User: How does a small helical protein grip a surface where greasy side chains lie among charged ones? The target is a DUF5615 family PIN-like protein from Ktedonobacterales, possibly a single domain of it, and the binder has 74 residues.

Target: MAALYVDEGISRQLVIDLVAQGFVIVHALDLGPKGRHDTVLFREAQQRQTTIFTLNRADFLFLATAWQEWGLGNYFGIITPKPGKQPTPIVIAQTLLQYCRDTSSFINRIELF

Starting binder: MSKSKKKLLSKVEFLINLFEKAKKSSKSKGKKKEYAYWIKEAKKIKKKVENGDESDEVINEKMRELFLRLFALA

Expert: It has to cover the greasy groups while leaving the charges with partners or water. Here the binder's first and third helices face the target's Phe62, Leu63, Trp67 and Trp70, bordered by Arg43, Asp59 and Glu69. All structures and effects on binding are a model's plausible guesses, not measurements. Each candidate is compared with the parent, the best design so far.

User: What happens if the binder has phenylalanine 14 to tyrosine and leucine 15 to glutamate?

Expert: Predicted affinity falls sharply. Both original residues rest against the target's Phe62, and the candidate has no reliable placement. A charge beside that ring may be costly, but the substitutions cannot be judged separately.

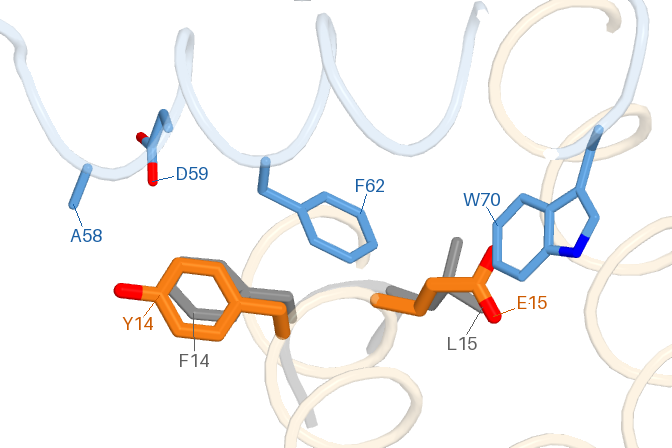
Phenylalanine 14 to tyrosine and leucine 15 to glutamate near target Ala58, Asp59 and Phe62, with old side chains gray, new ones orange and target residues blue. The close-ups each come from a single predicted structure, whose polar contacts are dashed; only those that persist from model to model count as bonds in the text.

User: What about phenylalanine 14 to glutamine, alanine 22 to serine and asparagine 60 to lysine?

Expert: This is a poorer predicted binder. Gln14 keeps the target's Phe62 but loses Ala58, and Lys60 only grazes Trp70, where asparagine makes a hydrogen bond. Ser22 gains a hydrogen bond to the target's His37, apparently without compensating.

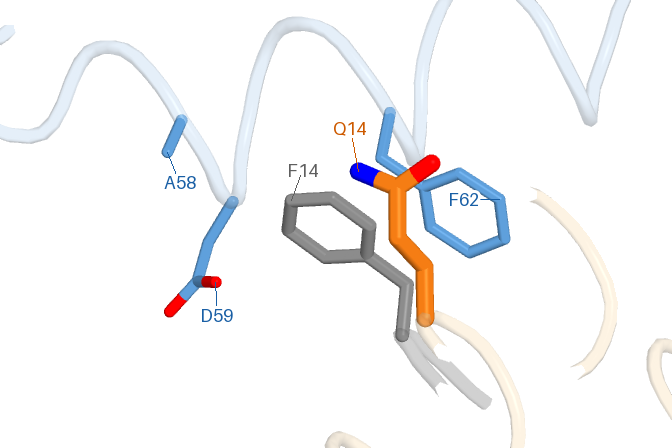
Phenylalanine 14 to glutamine beside target Ala58, Asp59 and Phe62.

User: And lysine 21 to threonine, methionine 63 to phenylalanine and phenylalanine 67 to valine?

Expert: The set is predicted to be strongly deleterious. The binder's Phe67 spans the target's Phe62, Leu63, Ala66, Trp67, Trp70 and Leu72, whereas valine reaches only Ala66 and Trp70, probably leaving a gap. Thr21 trades a salt bridge with the target's Asp59 for a hydrogen bond to His37. The binder's Phe63 meets Trp70 as methionine does.

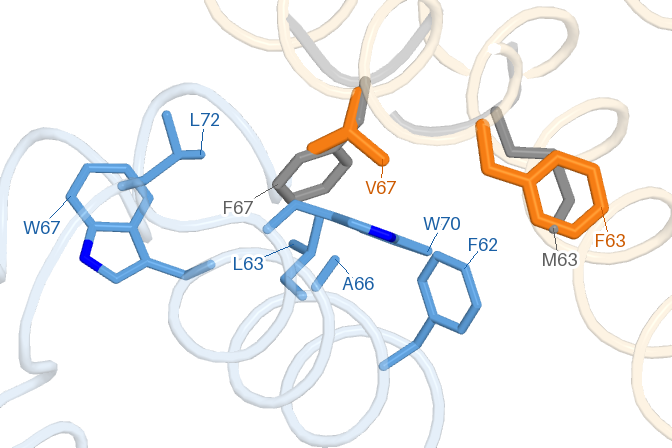
Phenylalanine 67 to valine and methionine 63 to phenylalanine near target Phe62, Trp67 and Trp70.

User: How do phenylalanine 67 to isoleucine and phenylalanine 71 to tryptophan fare?

Expert: Predicted affinity is much lower. Ile67 retains only the target's Leu63 and Trp70. Trp71 reaches the target's Gln46 but gives up Thr39 and Leu63. Both remain hydrophobic, which suggests that shape matters here too.

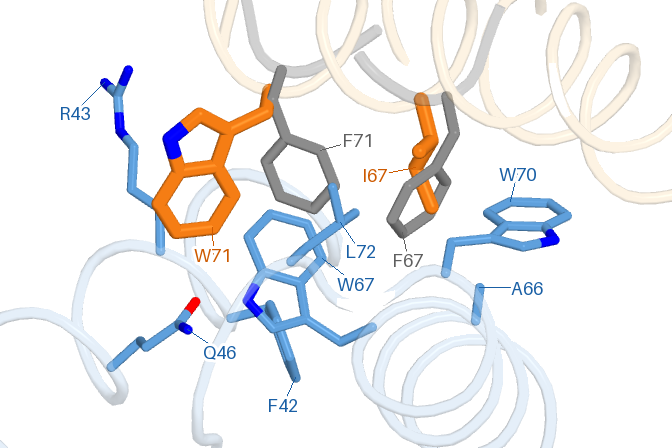
Phenylalanine 71 to tryptophan and phenylalanine 67 to isoleucine near target Phe42, Gln46, Trp67 and Trp70.

User: Suppose we take leucine 18 to tyrosine and leucine 68 to isoleucine?

Expert: That gives a far poorer predicted binder. Tyr18 keeps leucine's neighbours, adds the target's His37 and Thr39, and hydrogen bonds to Asp59. Ile68 nearly loses the target's Leu72, and the binder's Phe14 leaves Ala58. These contacts do not readily explain so large a fall.

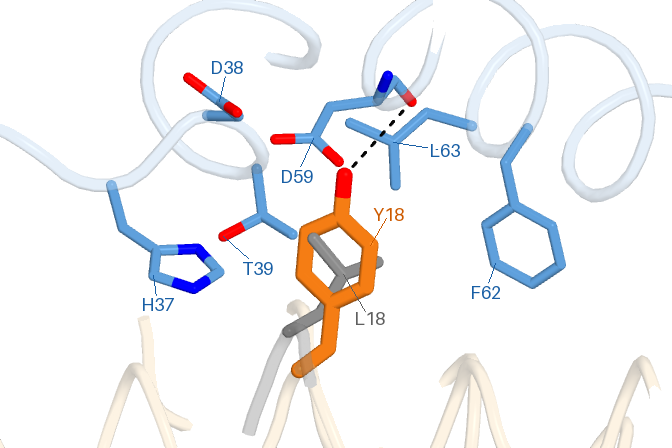
Leucine 18 to tyrosine among target His37, Thr39, Asp59 and Phe62.

User: What of arginine 64 to asparagine with leucine 68 to alanine?

Expert: Predicted affinity drops steeply, and the binding arrangement becomes uncertain. In the parent, Arg64 lies against the target's Trp70 and hydrogen bonds to its backbone, while Leu68 covers Leu72. Shorter side chains probably cannot reach them.

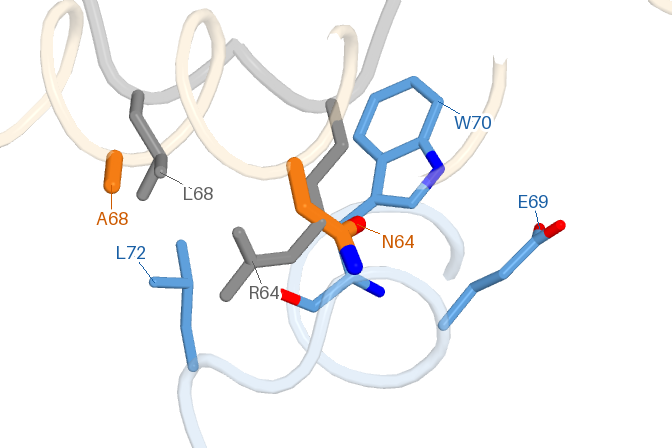
Arginine 64 to asparagine and leucine 68 to alanine near target Trp70 and Leu72.

User: Leucine 18 to arginine and asparagine 60 to phenylalanine?

Expert: The pair is predicted to be highly deleterious, with no dependable model of the complex. It puts a charge where leucine meets the target's Phe62 and Leu63, and removes the side chain that hydrogen bonds to Trp70. Either could contribute.

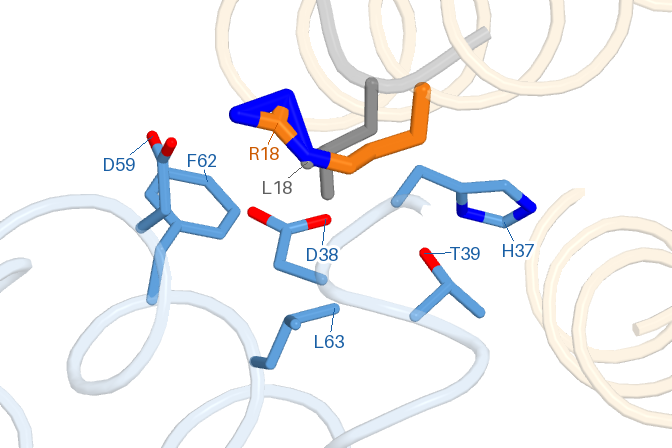
Leucine 18 to arginine near target Asp59, Phe62 and Leu63.

User: How about leucine 18 to valine, alanine 22 to valine and serine 25 to phenylalanine?

Expert: The candidate is a much poorer predicted binder and cannot be placed with confidence. Valine may fall short of the target's Phe62 and Leu63, while added bulk at binder positions 22 and 25 may crowd its His37.

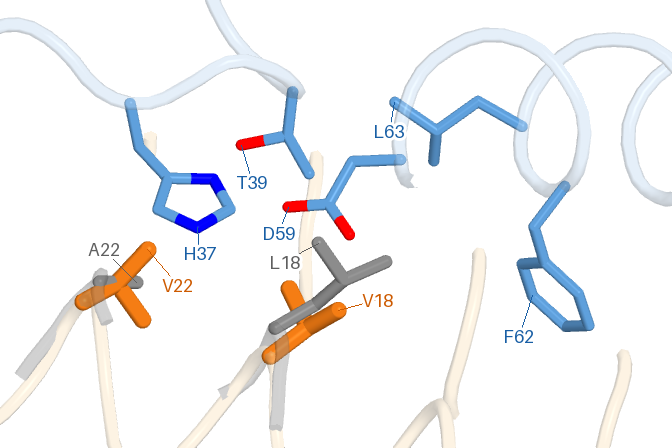
Leucine 18 to valine and alanine 22 to valine near target His37, Phe62 and Leu63.

User: And leucine 18 to alanine, serine 25 to methionine and arginine 64 to aspartate?

Expert: Predicted affinity is far lower, again without a trustworthy structure. Shortening binder residues 18 and 64 plausibly weakens both helices' hold, at the target's Phe62 and Trp70 respectively. Ser25 hardly meets the target, so methionine's role is unclear.

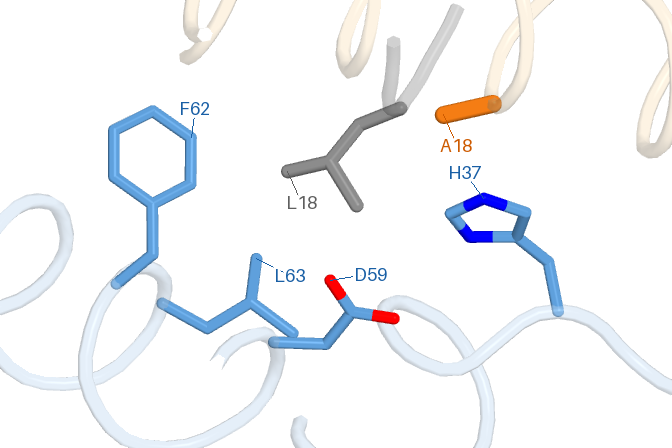
Leucine 18 to alanine near target Asp59, Phe62 and Leu63.

User: What follows from leucine 18 to arginine, methionine 63 to glycine and phenylalanine 71 to serine?

Expert: Predicted affinity falls a long way. Arg18 forms salt bridges with the target's Asp38 and Asp59 but loses leucine's hydrophobic contacts, and the binder's Lys21 loses its own bridge. Gly63 scarcely reaches the target's Trp70. Ser71 keeps only Arg43, abandoning Thr39, Phe42, Leu63 and Trp67. New charge pairs seemingly cannot replace that buried surface.

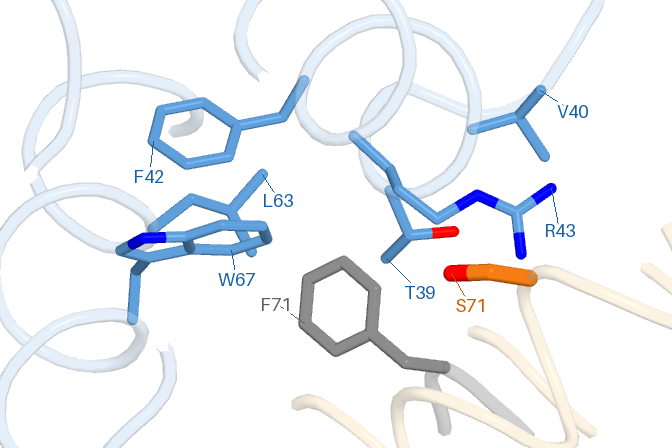
Phenylalanine 71 to serine near target Thr39, Phe42, Arg43 and Trp67.

User: Consider lysine 21 to arginine, asparagine 60 to arginine and leucine 68 to alanine.

Expert: Together they are predicted to be strongly deleterious. Arg21 pairs with the target's Asp38 as well as Asp59, but Arg60 loses the hydrogen bond to Trp70 and Ala68 lets go of Leu72. The third helix's losses probably dominate.

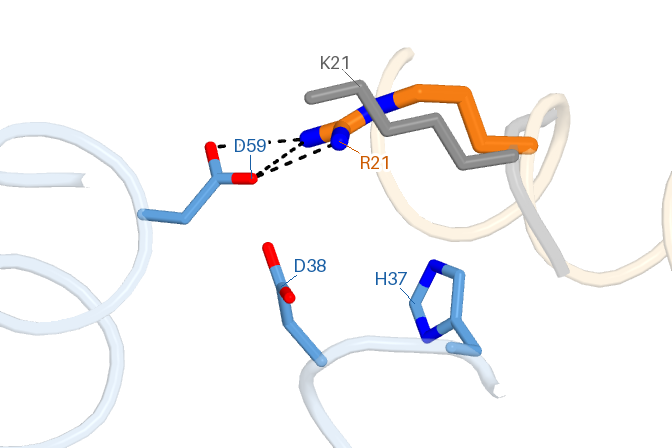
Lysine 21 to arginine near target Asp38 and Asp59.

User: What about leucine 15 to isoleucine, phenylalanine 67 to leucine and alanine 74 to asparagine?

Expert: This is a far poorer predicted binder. Ile15 adds contact with the target's Trp70, and Asn74 swaps a backbone hydrogen bond to Arg43 for bonds to His37 and Thr39. Leu67, however, touches only Trp70. As with valine and isoleucine, an aliphatic group seems unable to fill the ring's space.

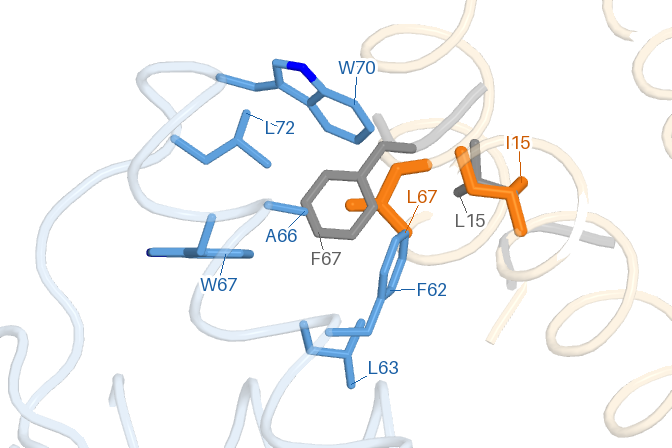
Phenylalanine 67 to leucine and leucine 15 to isoleucine near target Phe62, Trp67 and Trp70.

User: And lysine 7 to arginine, phenylalanine 14 to tyrosine and methionine 63 to serine?

Expert: Predicted affinity rises, and this candidate becomes the parent. Where lysine has no stable partner, Arg7 hydrogen bonds to the target's Thr65 and forms a salt bridge with Glu69. Tyr14 keeps the ring contacts with Ala58 and Phe62 and adds hydrogen bonds to Asp59, including its backbone. Ser63 still touches the target's Trp70. No substitution can take sole credit, but Tyr14's presence here points to Glu15 as the likelier problem in the first candidate.

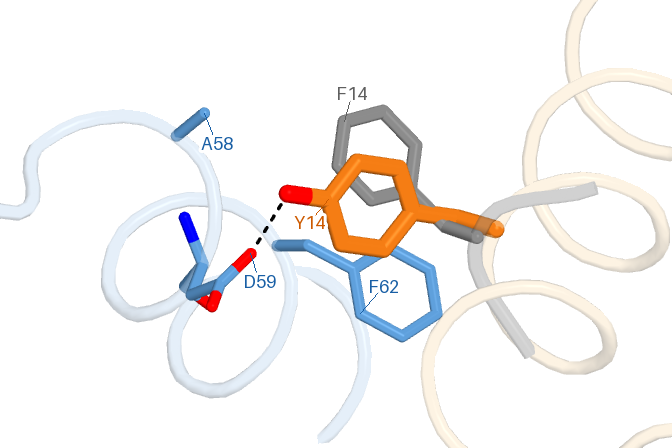
Phenylalanine 14 to tyrosine beside target Ala58, Asp59 and Phe62.

User: On that parent, what do leucine 18 to phenylalanine and alanine 22 to serine do?

Expert: They give a better predicted binder, and both are carried forward. In the outgoing parent, Leu18 touches the target's His37 and Phe62. Phe18 also reaches Asp59 and Leu63, plausibly filling the space better. Ser22 hydrogen bonds to His37, while backbone hydrogen bonds from binder residues 18 and 71 disappear. Tyrosine makes similar ring contacts in a much poorer candidate, so its hydroxyl, its companion Ile68 or the different parent may matter.

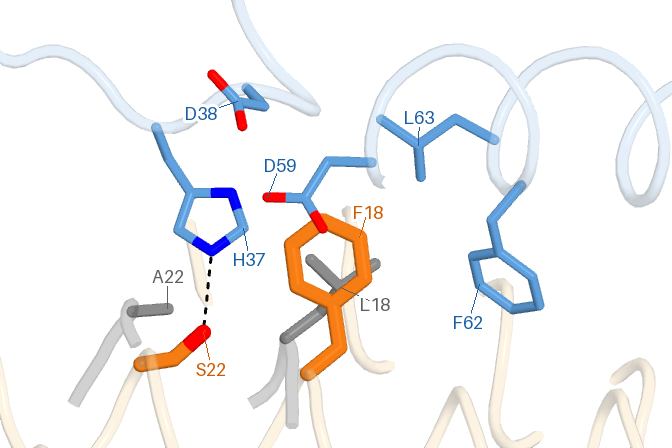
Leucine 18 to phenylalanine and alanine 22 to serine near target His37, Asp59, Phe62 and Leu63.

User: What about leucine 15 to serine, serine 63 to tryptophan and phenylalanine 67 to tryptophan?

Expert: Predicted affinity is much lower, and no convincing arrangement emerges. The bulky new rings may crowd the target's Trp70, while serine probably withdraws hydrophobic cover from its Phe62.

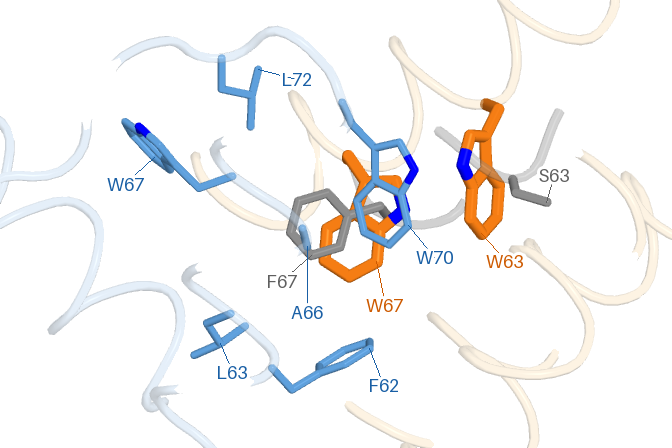
Phenylalanine 67 to tryptophan and serine 63 to tryptophan near target Phe62, Trp67 and Trp70.

User: Leucine 8 to alanine with serine 63 to arginine?

Expert: The pair is predicted to be very deleterious. Locally little changes: Ala8 loses a marginal contact with the target's Trp70, and Arg63 still touches that ring. However, the binder's Arg7 loses Thr65 and Glu69, and its Lys11 leaves Phe62, suggesting an indirect disturbance of the first helix.

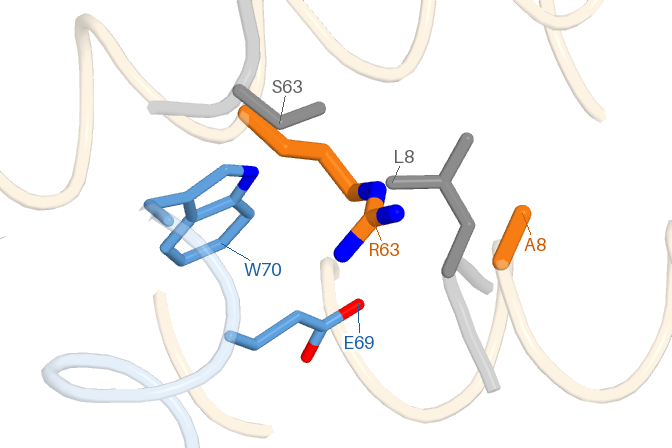
Serine 63 to arginine and leucine 8 to alanine near target Glu69 and Trp70.

User: How do arginine 7 to glutamate and arginine 64 to isoleucine compare?

Expert: Predicted affinity falls heavily. Glu7 holds neither Thr65 nor Glu69 of the target, and the latter may repel it. Ile64 still contacts the target's Trp70, but its side chain cannot hydrogen bond to that backbone.

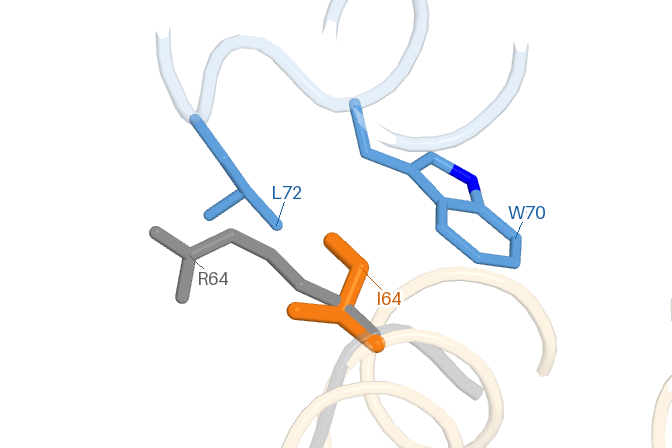
Arginine 64 to isoleucine near target Trp70 and Leu72.

User: And lysine 11 to tyrosine with phenylalanine 71 to serine?

Expert: The result is a much poorer predicted binder, sitting in a shifted position. Tyr11 keeps lysine's neighbours but replaces the salt bridge to the target's Glu69 with a hydrogen bond. Ser71 again retains only Arg43, and the binder's Tyr14 loses its bonds to the target backbone. Removing the ring at 71 may be what lets the binder slide.

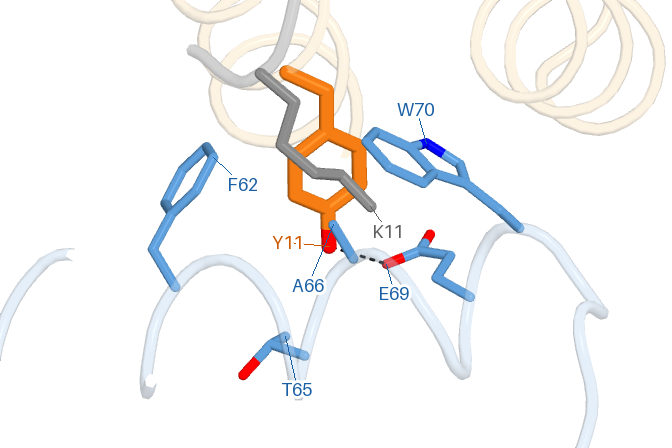
Lysine 11 to tyrosine near target Phe62, Glu69 and Trp70, with the old binder laid onto the new pose.

User: What of arginine 64 to histidine and leucine 70 to proline?

Expert: These are predicted to be severely deleterious, leaving the complex poorly defined. Histidine may not reach the backbone of the target's Trp70. Proline probably distorts the helix where the binder's Leu70 meets the target's His37 and Thr39.

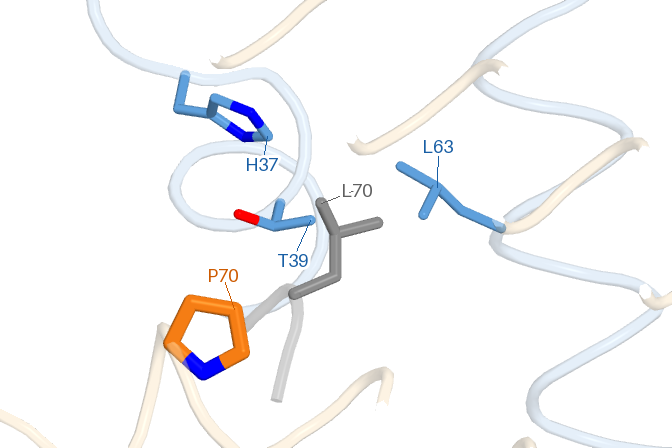
Leucine 70 to proline near target His37 and Thr39, with the variant laid onto the parent's pose.

User: Which design is best overall, and what does this target want?

Expert: The best carries Arg7, Tyr14, Phe18, Ser22 and Ser63. Its predicted affinity is far higher than the starting binder's, and its interface is modelled with confidence.

Final binder: MSKSKKRLLSKVEYLINFFEKSKKSSKSKGKKKEYAYWIKEAKKIKKKVENGDESDEVINEKSRELFLRLFALA

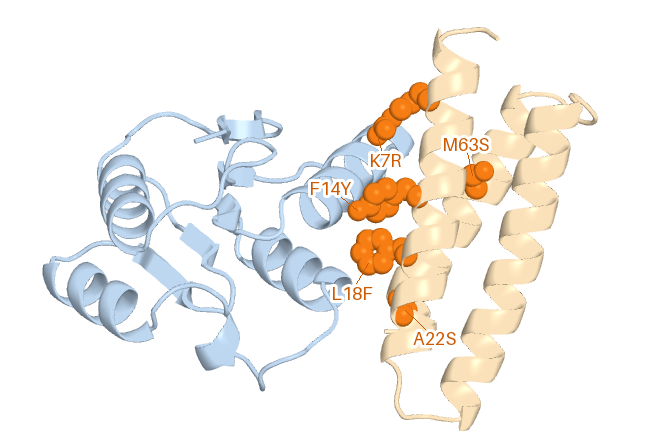
The whole final complex, with the target pale blue, the binder pale orange and side chains that differ from the start as orange spheres.

Since substitutions always come in groups, single-position preferences are inferences. The predictions favor a hydrophobic centre, with binder Phe67 between the target's Phe62 and Trp70, Phe71 against Phe42 and Trp67, and Phe18 against Phe62 and Leu63. Leucines at binder positions 15, 68 and 70 flank these rings.

Around that centre, they favor matched polar groups: binder Arg7 and Lys11 for the target's Glu69, Tyr14 and Lys21 for Asp59, Ser22 for His37, and Asn60 and Arg64 for Trp70. Serine appears sufficient at binder position 63.

They disfavor shrinking or enlarging the binder's rings at 67 and 71, small or charged residues at 18, polar ones at 15, acid at 7, proline at 70 and shorter side chains at 64. Above all, they favor adding polar contacts while the hydrophobic centre stays intact.